# Designing a minibinder against a DUF1877 protein

The surface this binder covers belongs to a DUF1877 domain-containing protein from Bacillales. It is made largely of loops, with parts of helices and strands, and mixes hydrophobic side chains with many acidic ones. The 82-residue minibinder meets it through its first and third helices and nearby loops.

Target sequence: MGMVGAYMRVSSEELTELLQEPDRFEELLEDEERQTDIDKAWHGLYFLLTGETDLDEIDRHSLGKAVFGGDVIDGETGLAYLTPREVEDLSTRLQYIELEALEARYDVTTMNEQELYPFEREWGLEEKQYLLDQFNELKRVFAQASREREALVTWIG

Starting binder sequence: GDPFRRGRILYLFRELYEAANDGKTPLEEVLNKKNAFAREARETLELMETGTDIPFDPEMYNFLLKLIKILDEIYEKVKAAQ

The predicted pose of the binder on its target:
């Protein structure tokens, strides 16, 4: 079980409709082809990308938006989104991150002491490789959405 | 159950944290955001404890407990800064 970071690719037109009628998102959830997730990696990847262990956003242009999205669609669902322009910009920035550079930010002491989600499992070597695998998935979803000039809807499910 | 509960709780916490750190949000509004998060988080803990709507999930349970424990600290820091 647990808390999973999820993404759905939508067109600009669909995003506009969702901003007007957020309840329609449940209908879009039936389209599994456009959905992907980074499993439980959202907190760990947030830390690797931003250096932050708390869930605050210090820089609104930060790579943390690749994890939690940008502006909110609906406070009752916690859905956030990224416009096609934001997706393109973030995809470019994510592609420039060398895997070895991200790996160098993995800090076992900080991650365990600060109890990053899911802290019931201790952060170690297997967890490092898990985060690197999920970062590749994150890059893949952003690259796909960017190629199609799509927006992304983001949530924790 | 509610498939968006986890996301809503985390959103409420992030809204509280942003309001607490922006230097502009009135203290009363910060308190309202704190209470909104606390209510949702505590209700979710109770649902897990009873097993009524969702199975008990220790990773989520302990994460929510961690967030609840720091709420008064967040509020008091804002109060002291104003």
């Amino acid at each position: 079980m647990g808390m999973v970071g999820a993404y759905m690719r939508v067109s600009s037109e669909e995003l506009t409709e969702l901003l007007q009628e957020p309840d329609r998102f449940e209908e879009l959830l039936e389209d599994e082809e456009r959905q992907t997730d980074i499993d439980k990696a959202w907190h760990g990847l947030y830390f690797l990308l931003t250096g932050e262990t708390d869930l605050d956003e210090i820089d609104r242009h930060s790579l943390g938006k690749a994890v939690f999205g940008g502006d909110v669609i609906d406070g009752e669902t916690g859905l956030a989104y990224l416009t096609p322009r934001e997706v393109e910009d973030l995809s470019t920035r994510l592609q420039y991150i060398e895997l070895e550079a991200l790996e160098a930010r993995y800090d076992v002491t900080t991650m365990n002491e600060q109890e990053l989600y899911p802290f019931e499992r201790e952060w170690g070597l297997e967890e490092k490789q898990y985060l690197l695998d999920q970062f590749n998935e994150l890059k893949r979803v952003f690259a796909q959405a960017s190629r199609e000039r799509e927006a992304l809807v983001t949530w924790i499910g | 159950g509610d498939p968006f509960r986890r996301g809503r709780i985390l959103y409420l916490f992030r809204e509280l944290y942003e309001a607490a750190n922006d230097g502009k949000t009135p203290l009363e509004e910060v308190l309202n955001k704190k209470n909104a998060f606390a209510r949702e988080a505590r209700e979710t803990l109770e649902l897990m404890e009873t097993g009524t709507d969702i199975p008990f999930d220790p990773e989520m349970y302990n994460f929510l407990l961690k967030l609840i424990k720091i709420l008064d600290e967040i509020y008091e820091k804002v109060k002291a800064a104003q």

All structures and outcomes here are computed predictions that have not been tested by experiment. Each candidate makes changes to the working design, meaning the best binder so far, and is compared with it.

## Helix 1 and the acidic loop

Problem: Is Y17G, in helix 1, likely to be harmful to binding?

Solution: No, it is predicted to be beneficial. Binder Tyr17 hydrogen-bonds to target Asp54 and lies against Asp54 and Asp56, whereas glycine only grazes Asp56. Binder Phe13 now settles against target Asp56 and binder Asn21 bonds to its backbone, although binder Arg14 loses its salt bridge to target Glu57. Removing the bulky ring may let the helix sit better along this acidic loop. Y17G is carried forward.

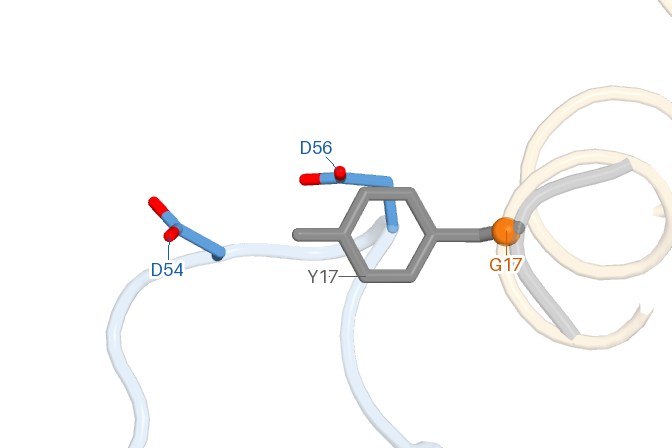
Y17G beside target Asp54 and Asp56, with the old side chain in gray, the new one in orange and target residues in blue. The close-ups each come from a single predicted structure, whose polar contacts are dashed; the text follows the consensus of the predictions, so the two can differ.

## Around the target's N-terminus

Problem: Is R6A, early in helix 1, harmful or helpful to the complex?

Solution: Helpful, according to the prediction. Binder Arg6 bonds to the backbone of target Gly2 and rests on Met3 and Ile156. Alanine keeps only the Met3 contact, and binder Phe4 leaves target Leu29. These losses do not explain the gain, though a small nonpolar group may suit this hydrophobic spot better than a long charged one. R6A joins the working design.

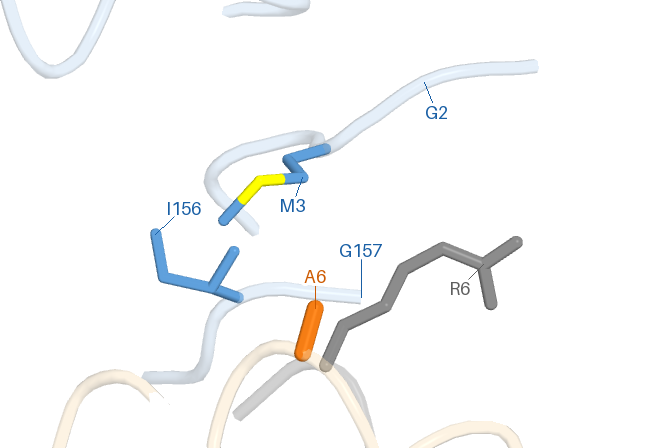
R6A with target Gly2, Met3, Ile156 and Gly157.

Problem: Is D57Q, in the loop before helix 3, an upgrade?

Solution: No, a predicted downgrade. Binder Asp57 hydrogen-bonds to the backbone of target Gly2, while glutamine leans on Met1 instead. The salt bridge from binder Glu59 to target Lys40 also disappears, suggesting that the longer side chain unsettles the start of helix 3. The binder keeps Asp57.

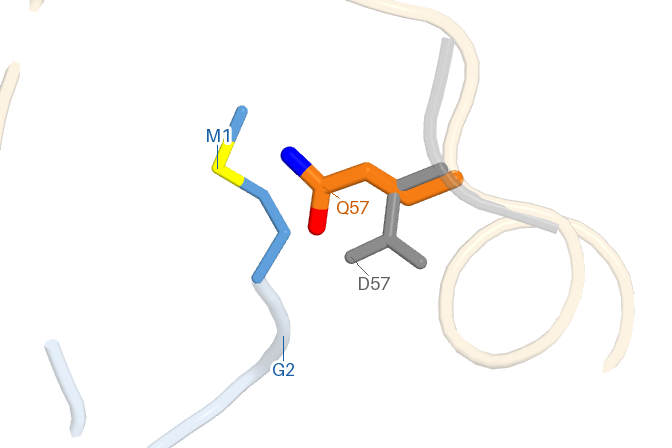
D57Q next to target Met1 and Gly2.

## Along the faces of helices 1 and 3

Problem: What is the verdict on F13G, in helix 1: a help, a hindrance or neither?

Solution: A hindrance to predicted binding. Binder Phe13 covers target Leu55 and Asp56, and glycine makes no lasting contact. Binder Asn21 still bonds to target Asp56, but no longer to its backbone. Binder Glu18 is no longer close to the like-charged target Asp59, yet that relief apparently cannot repay the lost packing. Phe13 stays in the binder.

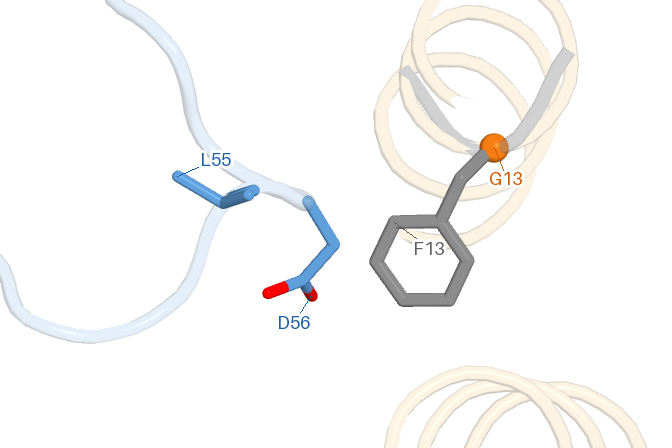
F13G beside target Leu55 and Asp56.

Problem: What would you expect N62D, in helix 3, to do to the strength of binding?

Solution: Probably nothing, as modelled. Binder Asn62 hydrogen-bonds to target Glu120, and aspartate replaces that bond with a negative charge near the same glutamate. The exchange looks unfavorable, so the contacts do not explain why it is tolerated. The change is not kept.

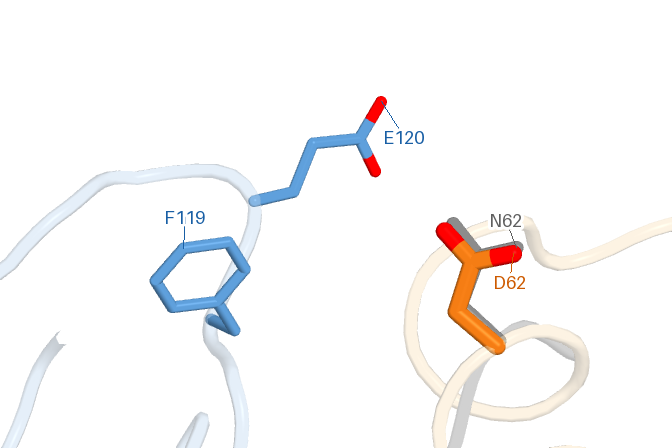
N62D near target Phe119 and Glu120.

Problem: Are Y11Q in helix 1 and D57E in the loop before helix 3 likely to harm binding?

Solution: Yes, together they are predicted to be harmful. Binder Tyr11 lies across target Val72, Gly75 and Gly78, where the glycines leave room for a flat ring; glutamine hardly reaches this surface. Binder Glu57, like glutamine before it, trades the bond to target Gly2 for contact with Met1. Binder Phe4 regains target Leu29, while binder Asn21 leaves target Glu57. Either change could be responsible, and neither is kept.

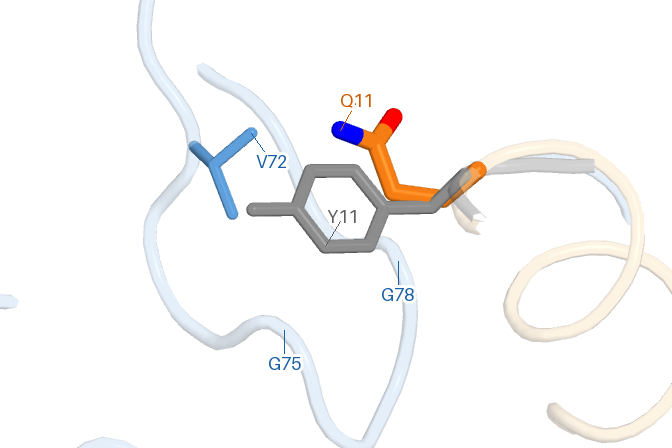
Y11Q with target Val72, Gly75 and Gly78.

Problem: Are E18K in helix 1 and I70R in helix 3 harmful or helpful to the complex?

Solution: The pair is computed to be helpful. Binder Glu18 holds a negative charge near target Asp59, and lysine removes that repulsion while only brushing the target. Binder Ile70 has no steady partner, whereas arginine forms salt bridges with target Asp54 and Asp56. The gain comes even though binder Asp57 loses its bond to target Gly2. Both changes plausibly suit the acidic loop, but their shares cannot be separated here. Both are carried forward.

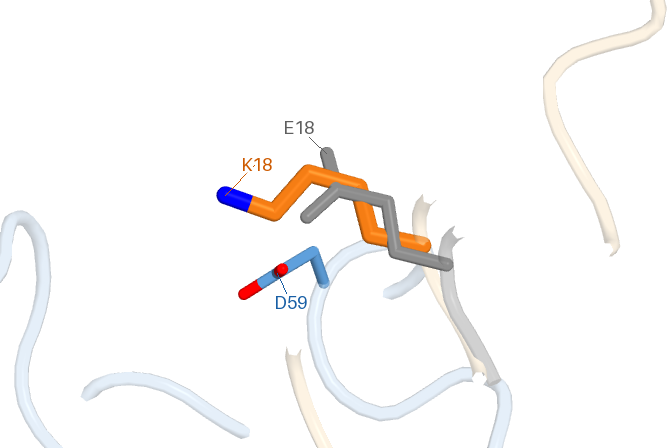
E18K near target Asp59.

Problem: Is R14Q in helix 1, with N62K in helix 3, an upgrade?

Solution: No, more of a sidegrade in the prediction. Binder Arg14 forms a salt bridge with target Asp59 and bonds to the backbone of Phe68, Gly69 and Gly70; glutamine simply rests on target Ile58. Binder Lys62 turns the hydrogen bond with target Glu120 into a salt bridge. Meanwhile binder Leu10 moves from target Met3 and Ile156 to Trp42, Leu55 and Phe68. Gains may offset losses, and the working design stands.

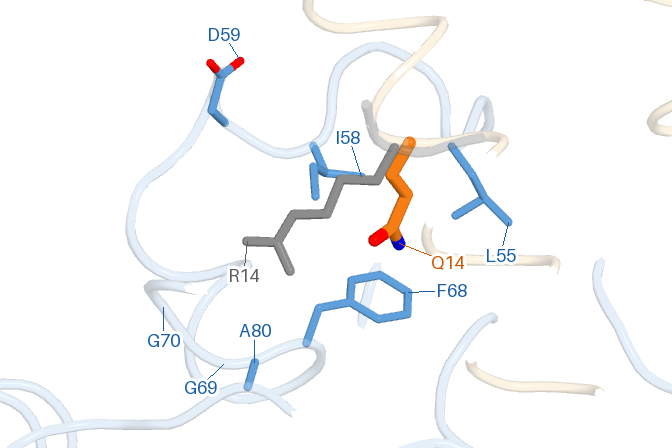
R14Q among target Ile58, Asp59, Phe68, Gly69 and Gly70.

Problem: Are L10K and R14Y, a turn apart on helix 1, a help, a hindrance or neither?

Solution: A predicted hindrance. Binder Leu10 sits on target Met3 and Ile156, while lysine meets Phe68 instead. Binder Tyr14 contacts target Ile58 and hydrogen-bonds to Asp59, but lacks arginine's salt bridge and backbone bonds. Placing a charge among hydrophobic residues may be costly, though the tyrosine could also be to blame. Both are set aside.

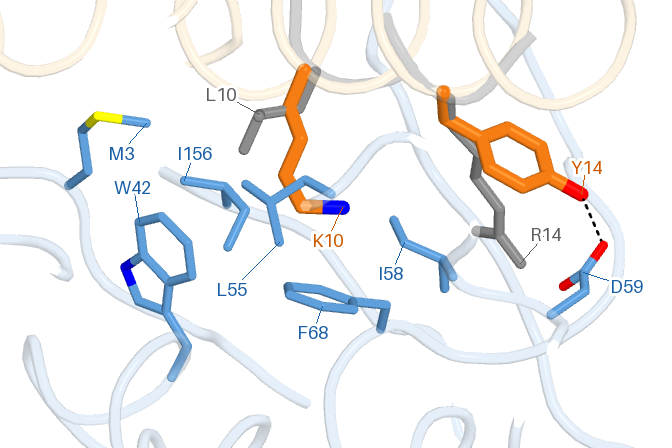
R14Y and L10K with target Met3, Ile58, Asp59, Phe68 and Ile156.

## The binder's N-terminal end and helix 3

Problem: What would you expect F4H, in the loop before helix 1, to do to binding?

Solution: The prediction is little or nothing. Binder Phe4 nestles among target Phe25, Leu29, Thr77 and Trp155. Histidine keeps the Thr77 contact and adds a hydrogen bond to target Glu26, which may compensate for reduced packing. Binder Asp57 also regains its bond to target Gly2. The binder retains Phe4.

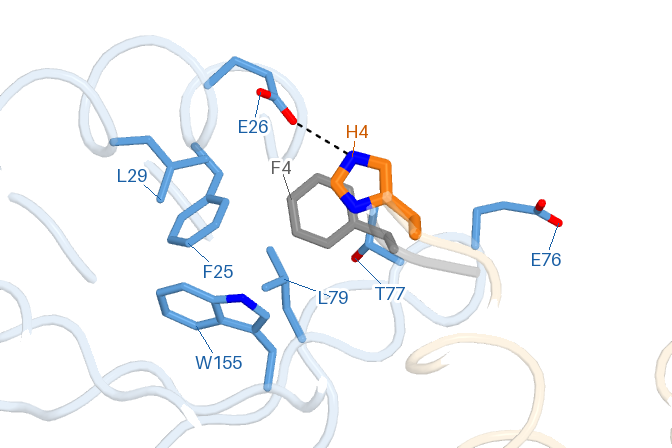
F4H among target Phe25, Glu26, Leu29, Thr77 and Trp155.

Problem: Are G7S in helix 1 and K77H in helix 3 likely to be harmful to binding?

Solution: No, they are expected to be neutral. Binder Gly7 shares a backbone-to-backbone hydrogen bond with target Ile156. Serine preserves it and adds bonds to the backbone of target Thr77 and Gly78. Binder Arg8 also gains a backbone bond to target Thr77, but binder Leu10 loses target Met3. Binder position 77 has no stable contact with either side chain. The new bonds may merely replace bonds to water, and neither change is adopted.

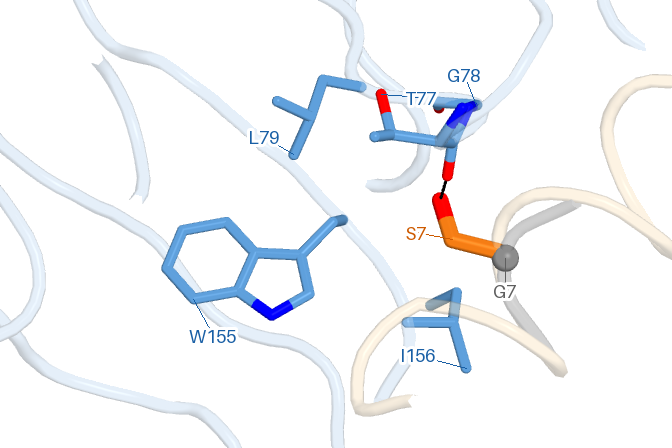
G7S beside target Thr77, Gly78 and Ile156.

Problem: Are F4L in the opening loop and I74T in helix 3 harmful or helpful to the complex?

Solution: Harmful, by a large predicted margin. Binder Leu4 keeps target Thr77 and Trp155 but misses Phe25 and Leu29. At binder position 74, threonine gives up isoleucine's contact with target Asp56. Binder Leu10 gains target Trp42, but binder Arg8 loses its bond to target Glu76, and binder Arg14 its links to target Asp59 and Gly70. The pair seems to disturb the seating of helix 1, although neither change is tested alone. Both are dropped.

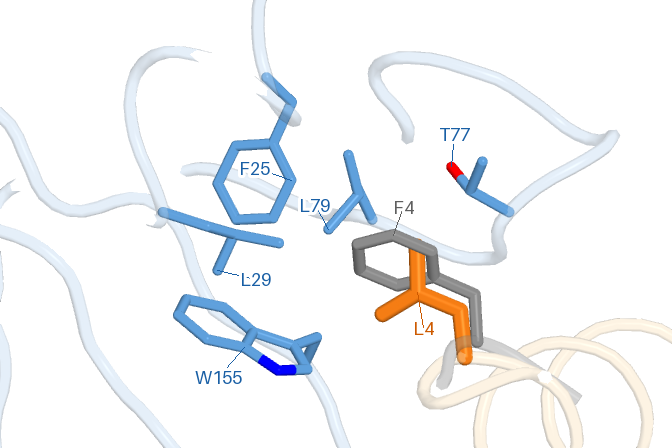
F4L among target Phe25, Leu29, Thr77 and Trp155.

Problem: Is E46D in helix 2, with M60K in helix 3, an upgrade?

Solution: No, it is modelled as a sidegrade. Binder position 46 makes no lasting contact before or after. Binder Lys60 keeps methionine's contact with target Met3, perhaps through its long hydrocarbon stem, and also reaches Gly2. Binder Phe4 shifts from target Phe25, Thr77 and Trp155 to Met3, while binder Arg5 gains a salt bridge and a backbone bond with target Glu76, possibly in compensation. The working design is unchanged.

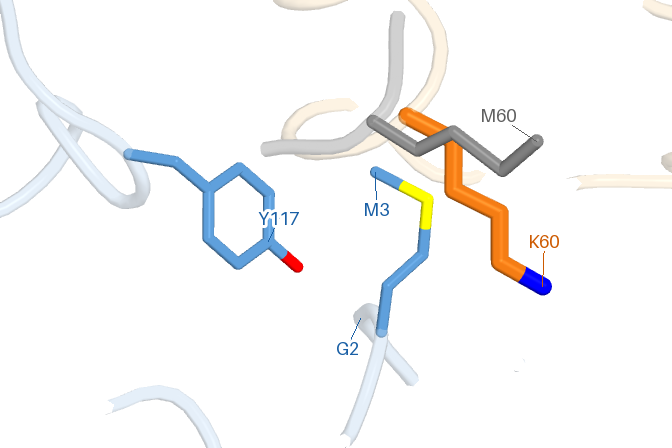
M60K with target Gly2, Met3 and Tyr117.

## The acidic loop and the hydrophobic patch beside it

Problem: What is the verdict on R70Q, in helix 3: a help, a hindrance or neither?

Solution: Neither, really, for predicted binding. Binder Arg70 forms salt bridges with target Asp54 and Asp56, whereas glutamine only skims Asp54. The bond from binder Asp57 to target Gly2 returns. The bridges therefore appear dispensable, which hints, without proving it, that E18K contributes to the earlier gain. The binder keeps Arg70.

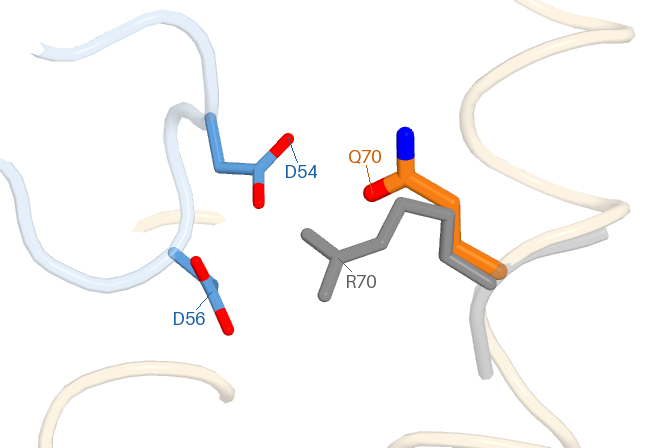
R70Q beside target Asp54 and Asp56.

Problem: What would you expect L10Q and F13L, both in helix 1, to do to the strength of binding?

Solution: They are predicted to weaken it greatly. Binder Gln10 leaves target Met3 and Ile156 for Phe68, just as lysine does. Binder Leu13 retains phenylalanine's contacts with target Leu55 and Asp56. Binder Asn21 loses its bond to target Asp56, and binder Glu59 its contact with target Glu120, while binder Ala6 and Asp57 gain contacts. A polar side chain at binder position 10 is again suspect, but losing the neighboring ring may matter too. Neither change is kept.

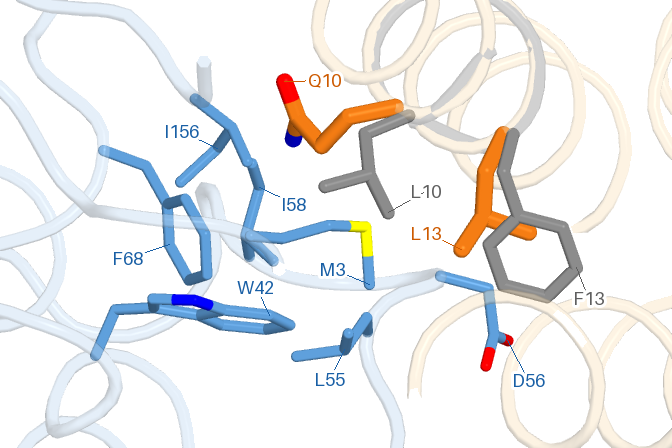
L10Q and F13L with target Met3, Leu55, Asp56, Phe68 and Ile156.

Problem: Is R70K, in helix 3, likely to be harmful to binding?

Solution: No, the prediction is neutral. Lysine keeps arginine's salt bridge to target Asp54 but not the one to Asp56, and binder Asp57 again bonds to target Gly2. As with glutamine, the exact pairing seems to matter little. Arg70 remains in the working design.

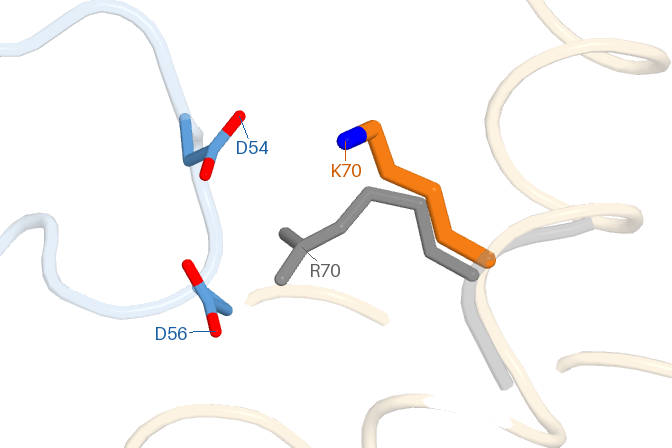
R70K next to target Asp54 and Asp56.

## The binder's opening loop

Problem: Is F4Y, in the loop before helix 1, an upgrade?

Solution: No, a computed sidegrade. Tyrosine keeps phenylalanine's contacts with target Phe25 and Thr77, loses Leu29 and Trp155, and hydrogen-bonds to Glu26. The bond from binder Asp57 to target Gly2 reappears. Like histidine, this polar ring seems to trade packing for a hydrogen bond at little cost. The change is not adopted.

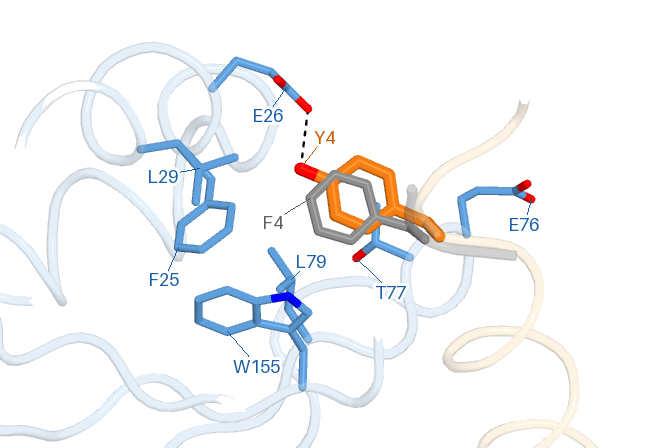
F4Y among target Phe25, Glu26, Leu29, Thr77 and Trp155.

## The whole interface

The best design in the series carries R6A, Y17G, E18K and I70R. It ranks far above the start, and its interface is predicted with confidence.

Final binder sequence: GDPFRAGRILYLFRELGKAANDGKTPLEEVLNKKNAFAREARETLELMETGTDIPFDPEMYNFLLKLIKRLDEIYEKVKAAQ

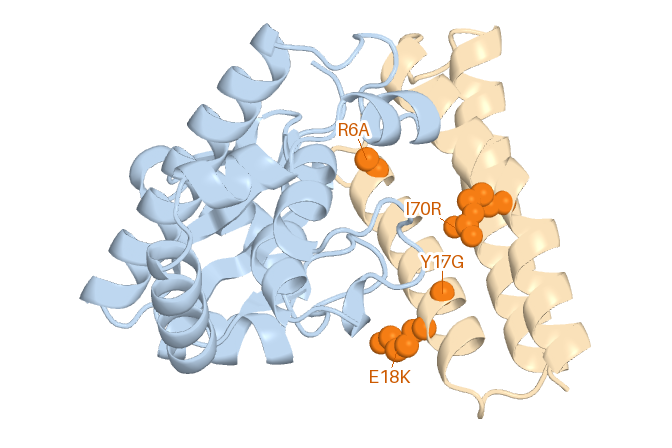
The whole final complex, with the target in pale blue, the binder in pale orange and side chains that differ from the start as orange spheres.

The predictions favor a hydrophobic face on helix 1: binder Leu10 on target Met3 and Ile156, binder Tyr11 over target Val72, Gly75 and Gly78, and binder Phe13 on target Leu55 and Asp56. Of these, only Phe13 is tested alone. They also favor small residues at binder positions 6 and 17, and accept phenylalanine, histidine or tyrosine at position 4. Binder Phe63, set against target Met3, Trp42, Leu55 and Tyr117, looks like an anchor for helix 3 but is never varied.

Near the acidic loop, the predictions favor binder Lys18 together with arginine, lysine or glutamine at position 70. Polar support comes from binder Gly7, Arg8, Arg14, Asn21 and Lys66, which bond to the target's backbone, and from binder Glu59, which pairs with target Lys40. Extra hydrogen bonds and salt bridges do not reliably improve the ranking.

The predictions argue against stripping the side chain from binder position 13 or putting glutamine at 57. On the less certain evidence of paired changes, they also disfavor polar residues at binder position 10, Y11Q with D57E, and F4L with I74T.